The target is coenzyme PQQ synthesis protein D (PqqD), from bacteria: MKNKTKTRKLSANYMDIVFIKNADIQWRVKENGIVEVDMVNKGFFNSIAQKFFHRPRVSHIALDKYGTTLWLALDGTATVNDVLEKMKEAFPEEQDKMLNRVVQFLTTLESWKFISR

The starting binder is a nanobody of 121 residues: QVQLQESGGGVVGPGGSLRLACAFSGRTDGIRLTAWFRQTPGEERDFVAAITRESIMRSYGDFVEGRFTITRDNAKNTVNLQMNFLKPEDTADYYCAAEDRRPGRPPYVYWGQGTQVTVSS

The two are predicted to dock like this:
Amino acid sequence: MKNKTKTRKLSANYMDIVFIKNADIQWRVKENGIVEVDMVNKGFFNSIAQKFFHRPRVSHIALDKYGTTLWLALDGTATVNDVLEKMKEAFPEEQDKMLNRVVQFLTTLESWKFISR
Amino acid sequence: QVQLQESGGGVVGPGGSLRLACAFSGRTDGIRLTAWFRQTPGEERDFVAAITRESIMRSYGDFVEGRFTITRDNAKNTVNLQMNFLKPEDTADYYCAAEDRRPGRPPYVYWGQGTQVTVSS
Repeated sequence: MKNKTKTRKLSANYMDIVFIKNADIQWRVKENGIVEVDMVNKGFFNSIAQKFFHRPRVSHIALDKYGTTLWLALDGTATVNDVLEKMKEAFPEEQDKMLNRVVQFLTTLESWKFISR
Repeated sequence: QVQLQESGGGVVGPGGSLRLACAFSGRTDGIRLTAWFRQTPGEERDFVAAITRESIMRSYGDFVEGRFTITRDNAKNTVNLQMNFLKPEDTADYYCAAEDRRPGRPPYVYWGQGTQVTVSS
């Protein structure tokens, strides 16, 4: 079986990626303005759940204020750079940490298949 | 290798509070998700709460109903579970778990030894 080499470039190519919310993911904006995302089938601890539970459960995942803003910025056309700029506009006193925060959040969301590239 | 050590369990009356702590040691750089589970004899482990390393995402089991709060202290390498308004039904062994997720490998879960919480009637 061939290993397909990914064409991922480090910083420059990453900033041009457009991440798409997976259509199967249910989510909502709660009354307090926070986004809650449903993780179906395996819950939050997928490897644990398979070993110890009889069946998958739905986990309700609350995003913090940064994650909420970032999630809502993913409109199907925004690049990572577009998202970063929206985050800087929304949180102007925290700009020095915003790139790292955006990258960490997107990496986490992708790893759990909430979004895809 | 990652080692987890729970503390803070004990005996309290109904309506009481306890604070559980889970201290990580070892190679913790791959630990992106930590959680608390609980277990009563003869039952499966039940999910209590989970938090990501950067505290970006939190989740709670349905039975928690706003009574417990999970937090993470990255400086101390600890995850804490503040438990308020405790009920006899909360009596259980509480286990800390940490998921090690690295590229190119299946996820692996480390478990602590557990700490007993008893809510006396």

The site combines a greasy target surface, including F44, F45, I48, F52, F53, F105 and W112, with an exposed strand running into D64. The binder's CDR2 loop lies along that strand, making backbone hydrogen bonds, while CDR1, CDR3 and the framework cover hydrophobic side chains nearby. Numbering is sequential along each chain, with no antibody scheme, and substitutions are always in the binder.

All structures and outcomes here are computed, not measured, and real binding may differ. Each candidate is compared with the baseline, the best design up to that point.

## Positions 32 and 58

We begin with R to L at position 32, in CDR1, and R to K at position 58, in CDR2. R32 has no lasting hold on the target, while R58 bonds backbone to backbone with target A62. Is this candidate predicted to strengthen or weaken binding?

It is predicted to weaken it, and no reliable pose emerges. Lysine keeps both the charge and the backbone groups, so the contacts do not explain the loss.

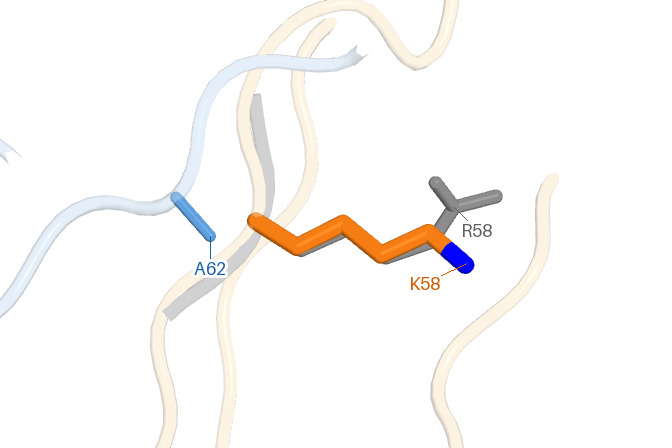
R to K at position 58 beside target A62, with the old side chain gray, the new one orange and the target blue. Only one of the repeated predictions is pictured each time, with dashes for its possible hydrogen bonds; the text counts only contacts that most of the models share.

## Positions 55, 98 and 101

Take S to I at position 55, A to G at position 98 and R to N at position 101. S55 grazes target D64; in CDR3, A98 makes no regular contact and R101 brushes target W112. Should we prioritize this candidate?

No, predicted binding falls, and the placement becomes uncertain. Little direct contact is at stake, so altered loop shape is one possible cause.

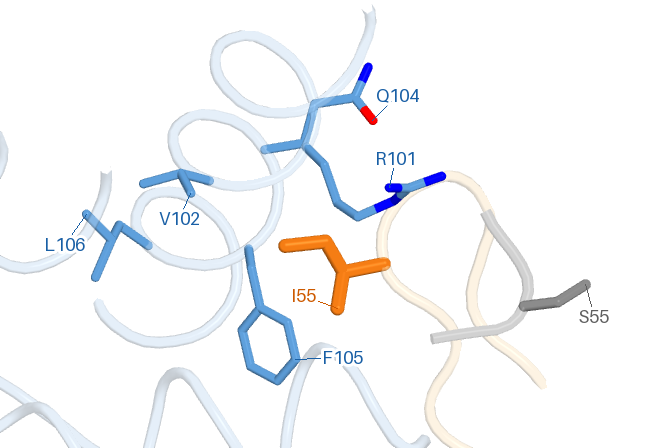
S to I at position 55, overlaid on the baseline pose, near target R101, Q104 and F105.

## Positions 35 and 51

Consider A to G at position 35 and I to P at position 51. A35, in CDR1, has no consistent partner, and I51, in CDR2, only skims target F44. Does this candidate retain less predicted affinity than the baseline?

Yes, far less, with no dependable pose. Glycine loosens a backbone and proline removes a hydrogen bond donor, so either may disturb the strands supporting the loops.

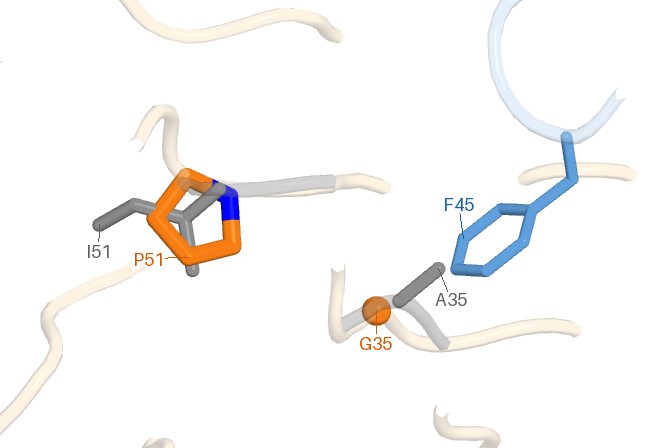
A to G at position 35 and I to P at position 51, overlaid on the baseline pose, with target F45.

## Positions 56, 58 and 59

Suppose we introduce I to E at position 56, R to G at position 58 and S to D at position 59. I56 rests against target F105, and S59 against target F44. The three also bond to the backbone of target D64, A62 and H60, respectively. What happens to binding?

Predicted binding decreases, and the model cannot settle on a pose. A carboxylate probably sits poorly between target F105 and the acidic D64, and glycine may slacken the strand pairing.

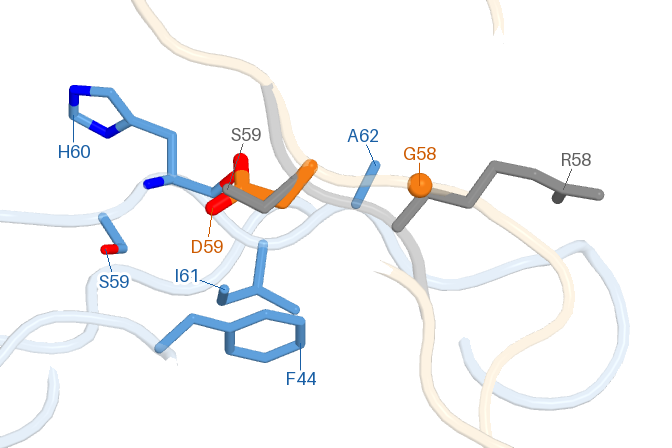
S to D at position 59 and R to G at position 58, overlaid on the baseline pose, beside target F44, H60 and A62.

## Positions 32 and 54

Now pair R to L at position 32 with E to L at position 54. R32 holds nothing steadily, and E54, in CDR2, lies against target Q104. Should we expect stronger or weaker binding?

The prediction is weaker, without a trustworthy pose. Leucine may be a poor neighbor for a polar glutamine, but L32 has now appeared in two weaker candidates and could be responsible.

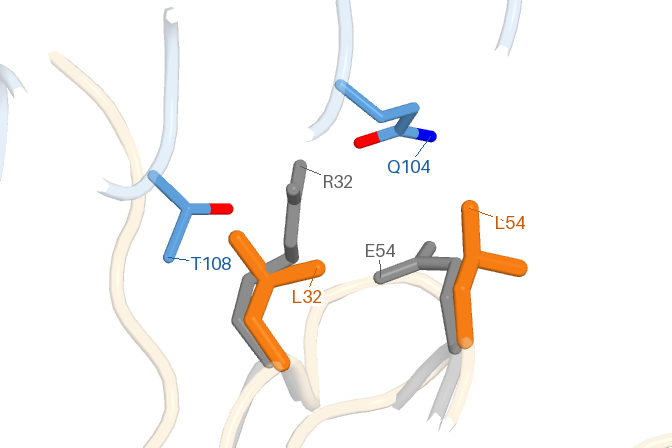
E to L at position 54 and R to L at position 32, with target Q104 and T108.

## Positions 52 and 56

This candidate has T to P at position 52 and I to F at position 56, both in CDR2. T52 leans on target F44, while I56 meets target F105 and bonds to the D64 backbone. Does it deserve priority?

No, binding is expected to fall, and its position on the target is unresolved. Proline might distort the loop, or the ring might not fit; this pair alone cannot tell us which.

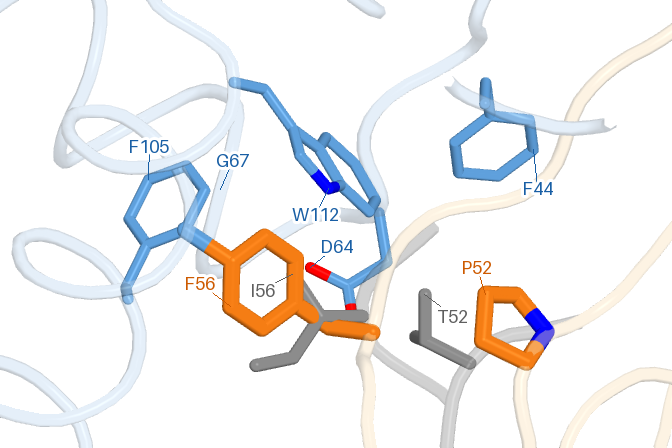
I to F at position 56 and T to P at position 52, among target F44, D64, F105 and W112.

## Positions 56 and 107

Combine I to F at position 56 with P to H at position 107, in CDR3. I56 has its contacts with target F105 and D64, and P107 just reaches target S47. Is less affinity retained?

No, it is predicted to hold more, and both substitutions enter the baseline. F56 keeps the backbone bond and touches target T108 and L109 as well as F105, although binder M57 loses target W112. H107 still only grazes target S47.

The ring probably fills hydrophobic space that isoleucine leaves open, though its effect is not isolated. Proline now looks the likelier problem in the previous candidate.

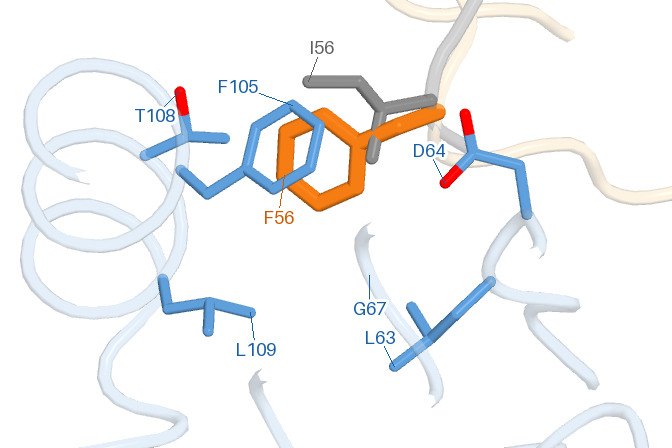
I to F at position 56, surrounded by target D64, F105, T108 and L109.

## Positions 56 and 58

Try F to L at position 56 and R to K at position 58. F56 spans target F105, T108 and L109, and the two residues pair with the backbone of target D64 and A62. What becomes of binding?

Predicted binding drops sharply, leaving no convincing pose. Leucine may underfill the ring's space, but K58 also appeared in an earlier weaker candidate.

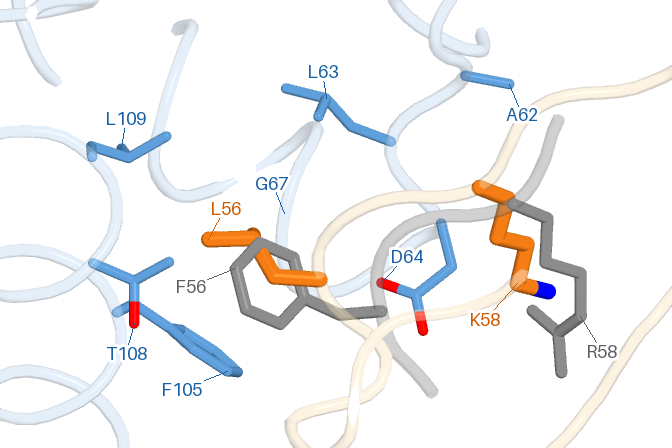
F to L at position 56 and R to K at position 58, with target A62, D64, F105 and L109.

## Positions 35 and 56

Here we have A to H at position 35 and F to M at position 56. A35 now skims target I48, and F56 covers target F105, T108 and L109. Does predicted binding strengthen or weaken?

It weakens. M56 keeps target F105 and the D64 backbone bond but gives up T108 and L109. H35 brushes target F45, and binder W111 loses target F52. A flexible chain seems a poor replacement for a broad ring, though histidine may contribute.

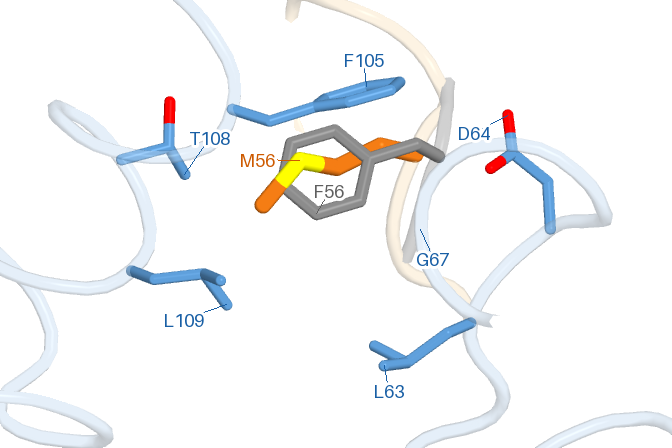
F to M at position 56, facing target F105, T108 and L109.

## Positions 55, 56 and 101

Take S to N at position 55, F to Y at position 56 and R to M at position 101. S55 grazes target D64, F56 sits against target F105, T108 and L109, and R101 now rests on target W112. Is this one to prioritize?

No, predicted binding falls a long way, and no pose is credible. Tyrosine keeps the ring, but its hydroxyl may be costly to bury. Either accompanying substitution could also be the cause.

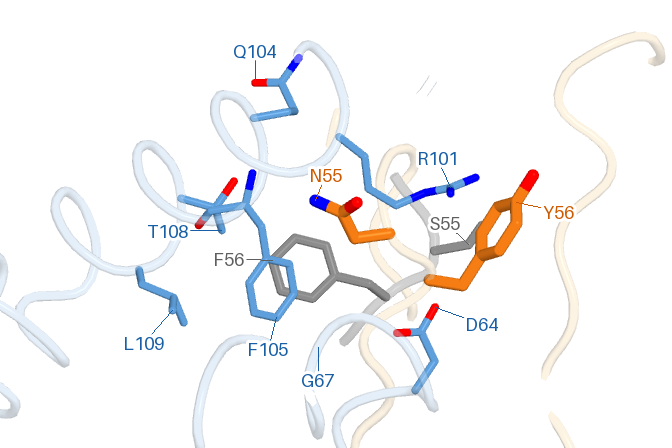
F to Y at position 56 and S to N at position 55, near target D64, F105 and L109.

## Positions 32 and 52

Consider R to M at position 32 and T to N at position 52. R32 has no regular partner, and T52 contacts target F44. Does this candidate retain less affinity?

No, it is predicted to hold far more, and the baseline takes both substitutions. M32 finds no partner either, and N52 only brushes target T108. Binder M57 trades target F44 for W112.

Neither new side chain explains so large a gain directly. Asparagine often stabilizes turns, so it may help seat CDR2 differently.

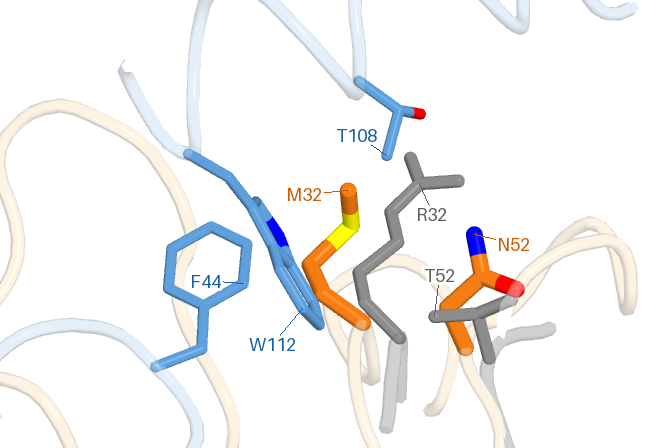
T to N at position 52 and R to M at position 32, with target F44, T108 and W112.

## Positions 57, 58 and 101

Suppose we make M to N at position 57, R to Q at position 58 and R to K at position 101. M57 nestles among target I61, L63 and W112, R58 pairs with target A62, and R101 now skims target F44 and S47. What happens to binding?

Predicted binding decreases greatly, and the docking is uncertain. A short polar amide probably cannot replace methionine in that greasy recess, though three changes share the result.

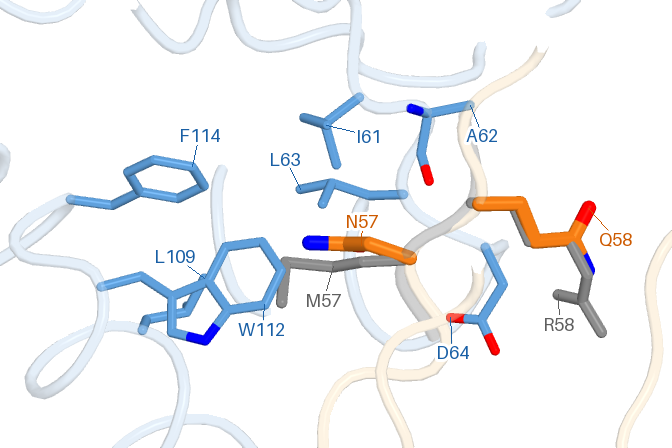
M to N at position 57 and R to Q at position 58, overlaid on the baseline pose, near target I61, A62, L63 and W112.

## Positions 52 and 56 again

Now try N to T at position 52 and F to I at position 56, both starting residues. N52 grazes target T108, while F56 touches target L63, F105, T108 and L109 and bonds to D64. Is binding predicted to strengthen or weaken?

It is predicted to weaken greatly. T52 returns to target F44, I56 keeps only target F105 and the backbone bond, and binder E54 loses a hydrogen bond to target T108. Binder F37 and F47 gain target F53, and binder R101 gains target W112, without compensating.

M32 and H107 are still present, so this isolates the value of N52 and F56 as a pair.

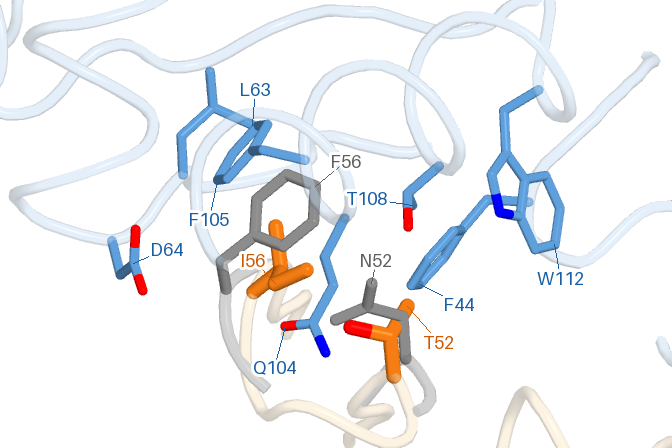
F to I at position 56 and N to T at position 52, with target F44, L63, F105 and T108.

## Positions 33, 55 and 56

This candidate has L to F at position 33, S to T at position 55 and F to I at position 56. L33, in CDR1, touches target F44, F45, I48 and W112. S55 skims target D64, and F56 fills the space by target L63, F105, T108 and L109. Should it get priority?

No, expected binding falls steeply, with no secure pose. Isoleucine probably covers too little, and a ring at 33 may crowd an already snug spot.

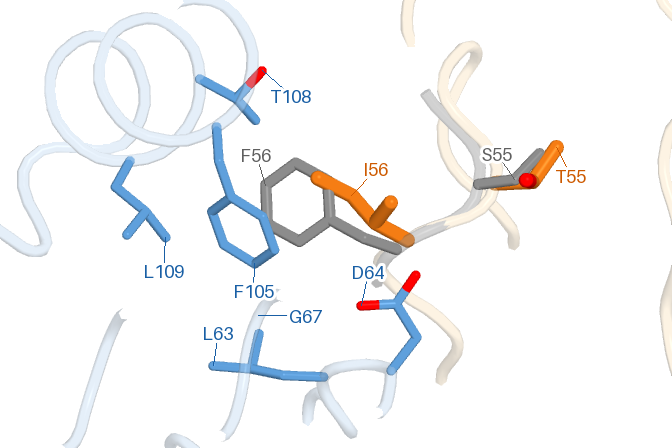
F to I at position 56 and S to T at position 55, beside target L63, D64, F105 and L109.

## Positions 50, 58 and 99

Take A to G at position 50, R to G at position 58 and E to D at position 99. A50, in CDR2, now lacks a steady partner, and R58 pairs with target A62. E99, in CDR3, lies against target F44 and hydrogen bonds to target S47. Is less affinity retained?

Yes, much less is predicted, and the model finds no firm placement. Aspartate may fall short of the serine, and two glycines may leave CDR2 too mobile.

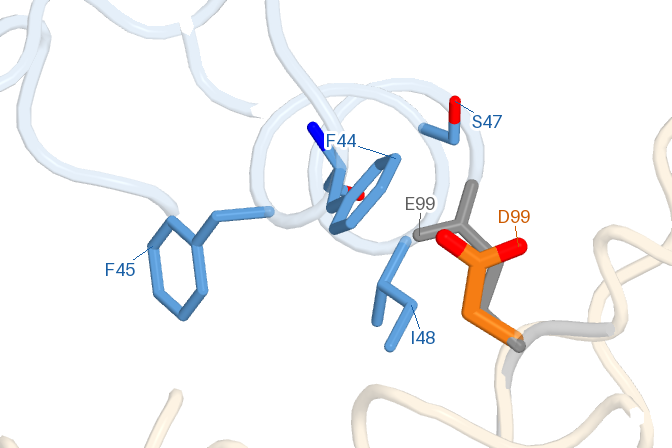
E to D at position 99, overlaid on the baseline pose, near target F44, F45, S47 and I48.

## Positions 32, 34 and 100

Suppose we introduce M to R at position 32 and T to S at position 34, in CDR1, with D to E at position 100, in CDR3. None of the old residues consistently touches the target. What happens to binding?

Predicted binding stays about the same, and the baseline stands. The new residues make no lasting contacts either. Since R32 returns without evident cost, the earlier gain probably owes more to N52 than to M32.

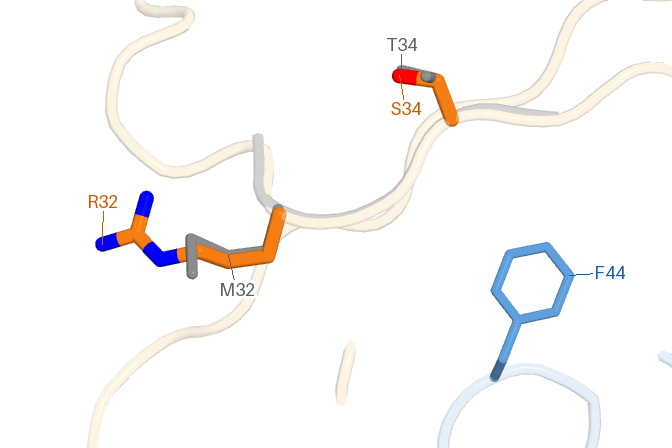
M to R at position 32 and T to S at position 34, with target F44.

## Positions 54 and 101

Consider E to D at position 54 and R to V at position 101. E54 lies against target Q104 and hydrogen bonds to target T108, while R101 brushes target F44 and S47. Should we expect stronger or weaker binding?

The prediction is much weaker. D54 only grazes target Q104 and T108. V101 gains target W112 and binder F37 gains target F53, but binder L33 and M57 lose W112, and F56 loses target L109. Aspartate keeps the charge yet apparently lacks the reach, though valine may also shift the fit.

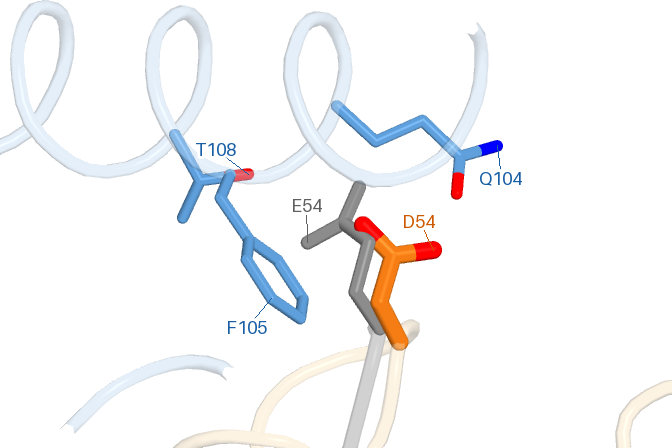
E to D at position 54, facing target Q104, F105 and T108.

## Positions 55, 97 and 107

Take S to R at position 55, A to L at position 97, in CDR3, and H to T at position 107. S55 skims target D64, A97 skims target I48, and H107 now has no regular partner. Should we prioritize this candidate?

Yes, predicted binding rises, and all three substitutions are kept. T107 settles against target N46, while R55 only brushes target D64 and L97 target A49. Binder F37 gains target F52 and F53, and binder F47 gains F53, although E54 loses target Q104.

Closer packing by CDR3 and the framework may explain the gain, but no single substitution can claim it.

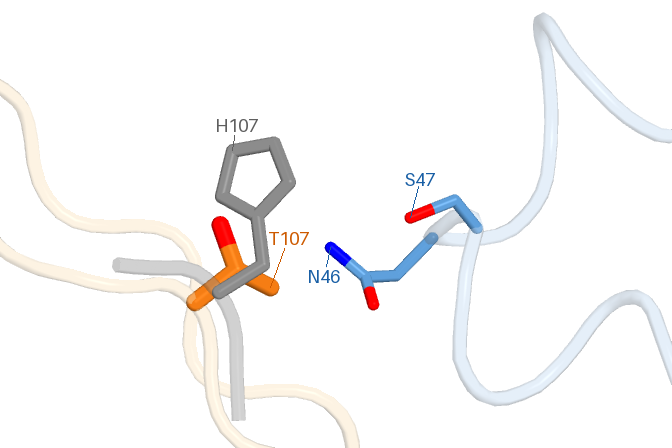
H to T at position 107, beside target N46 and S47.

## What the target wants

That candidate is the best overall, with a confidently modelled interface and far stronger predicted binding than the start: QVQLQESGGGVVGPGGSLRLACAFSGRTDGIMLTAWFRQTPGEERDFVAAINRERFMRSYGDFVEGRFTITRDNAKNTVNLQMNFLKPEDTADYYCLAEDRRPGRPTYVYWGQGTQVTVSS

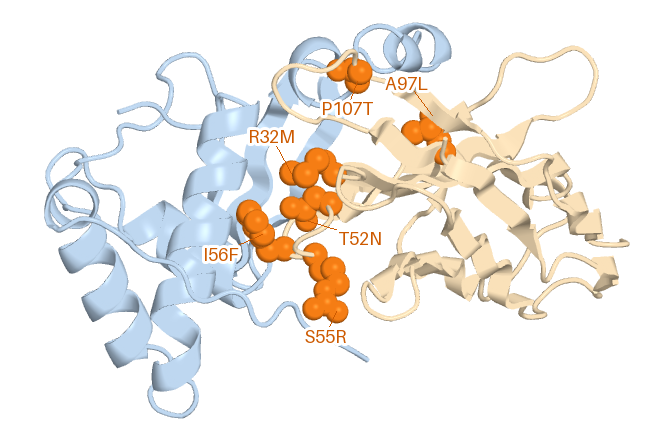
The whole final complex, with the target pale blue, the binder pale orange and the side chains that differ from the start as orange spheres.

The design carries M32, N52, R55, F56, L97 and T107. Above all, the predictions favor a CDR2 that pairs with the target backbone through positions 56, 58 and 59. They favor phenylalanine at 56, against target L63, F105, T108 and L109, together with asparagine at 52, which ends up against target W112. Position 57 appears to need a long hydrophobic side chain for target I61, L63, W112 and F114, and position 54 a glutamate that reaches target T108.

Around that core, the binder's hydrophobic L33, F37, F47, V109 and W111 cover target F44, F45, I48, F52 and F53. In CDR3, binder E99 and R101 bond to the backbone of target N46 and F44, and the small polar T107 meets target N46. Arginine is worth keeping at 58 and 101, since every candidate replacing either is predicted to bind less well.

The predictions discourage proline at 51 or 52, new glycines in or beside the loops, shorter acids at 54 or 99, and smaller, charged or hydroxyl-bearing replacements for F56. Each was tried alongside other substitutions, so these cautions are inferences.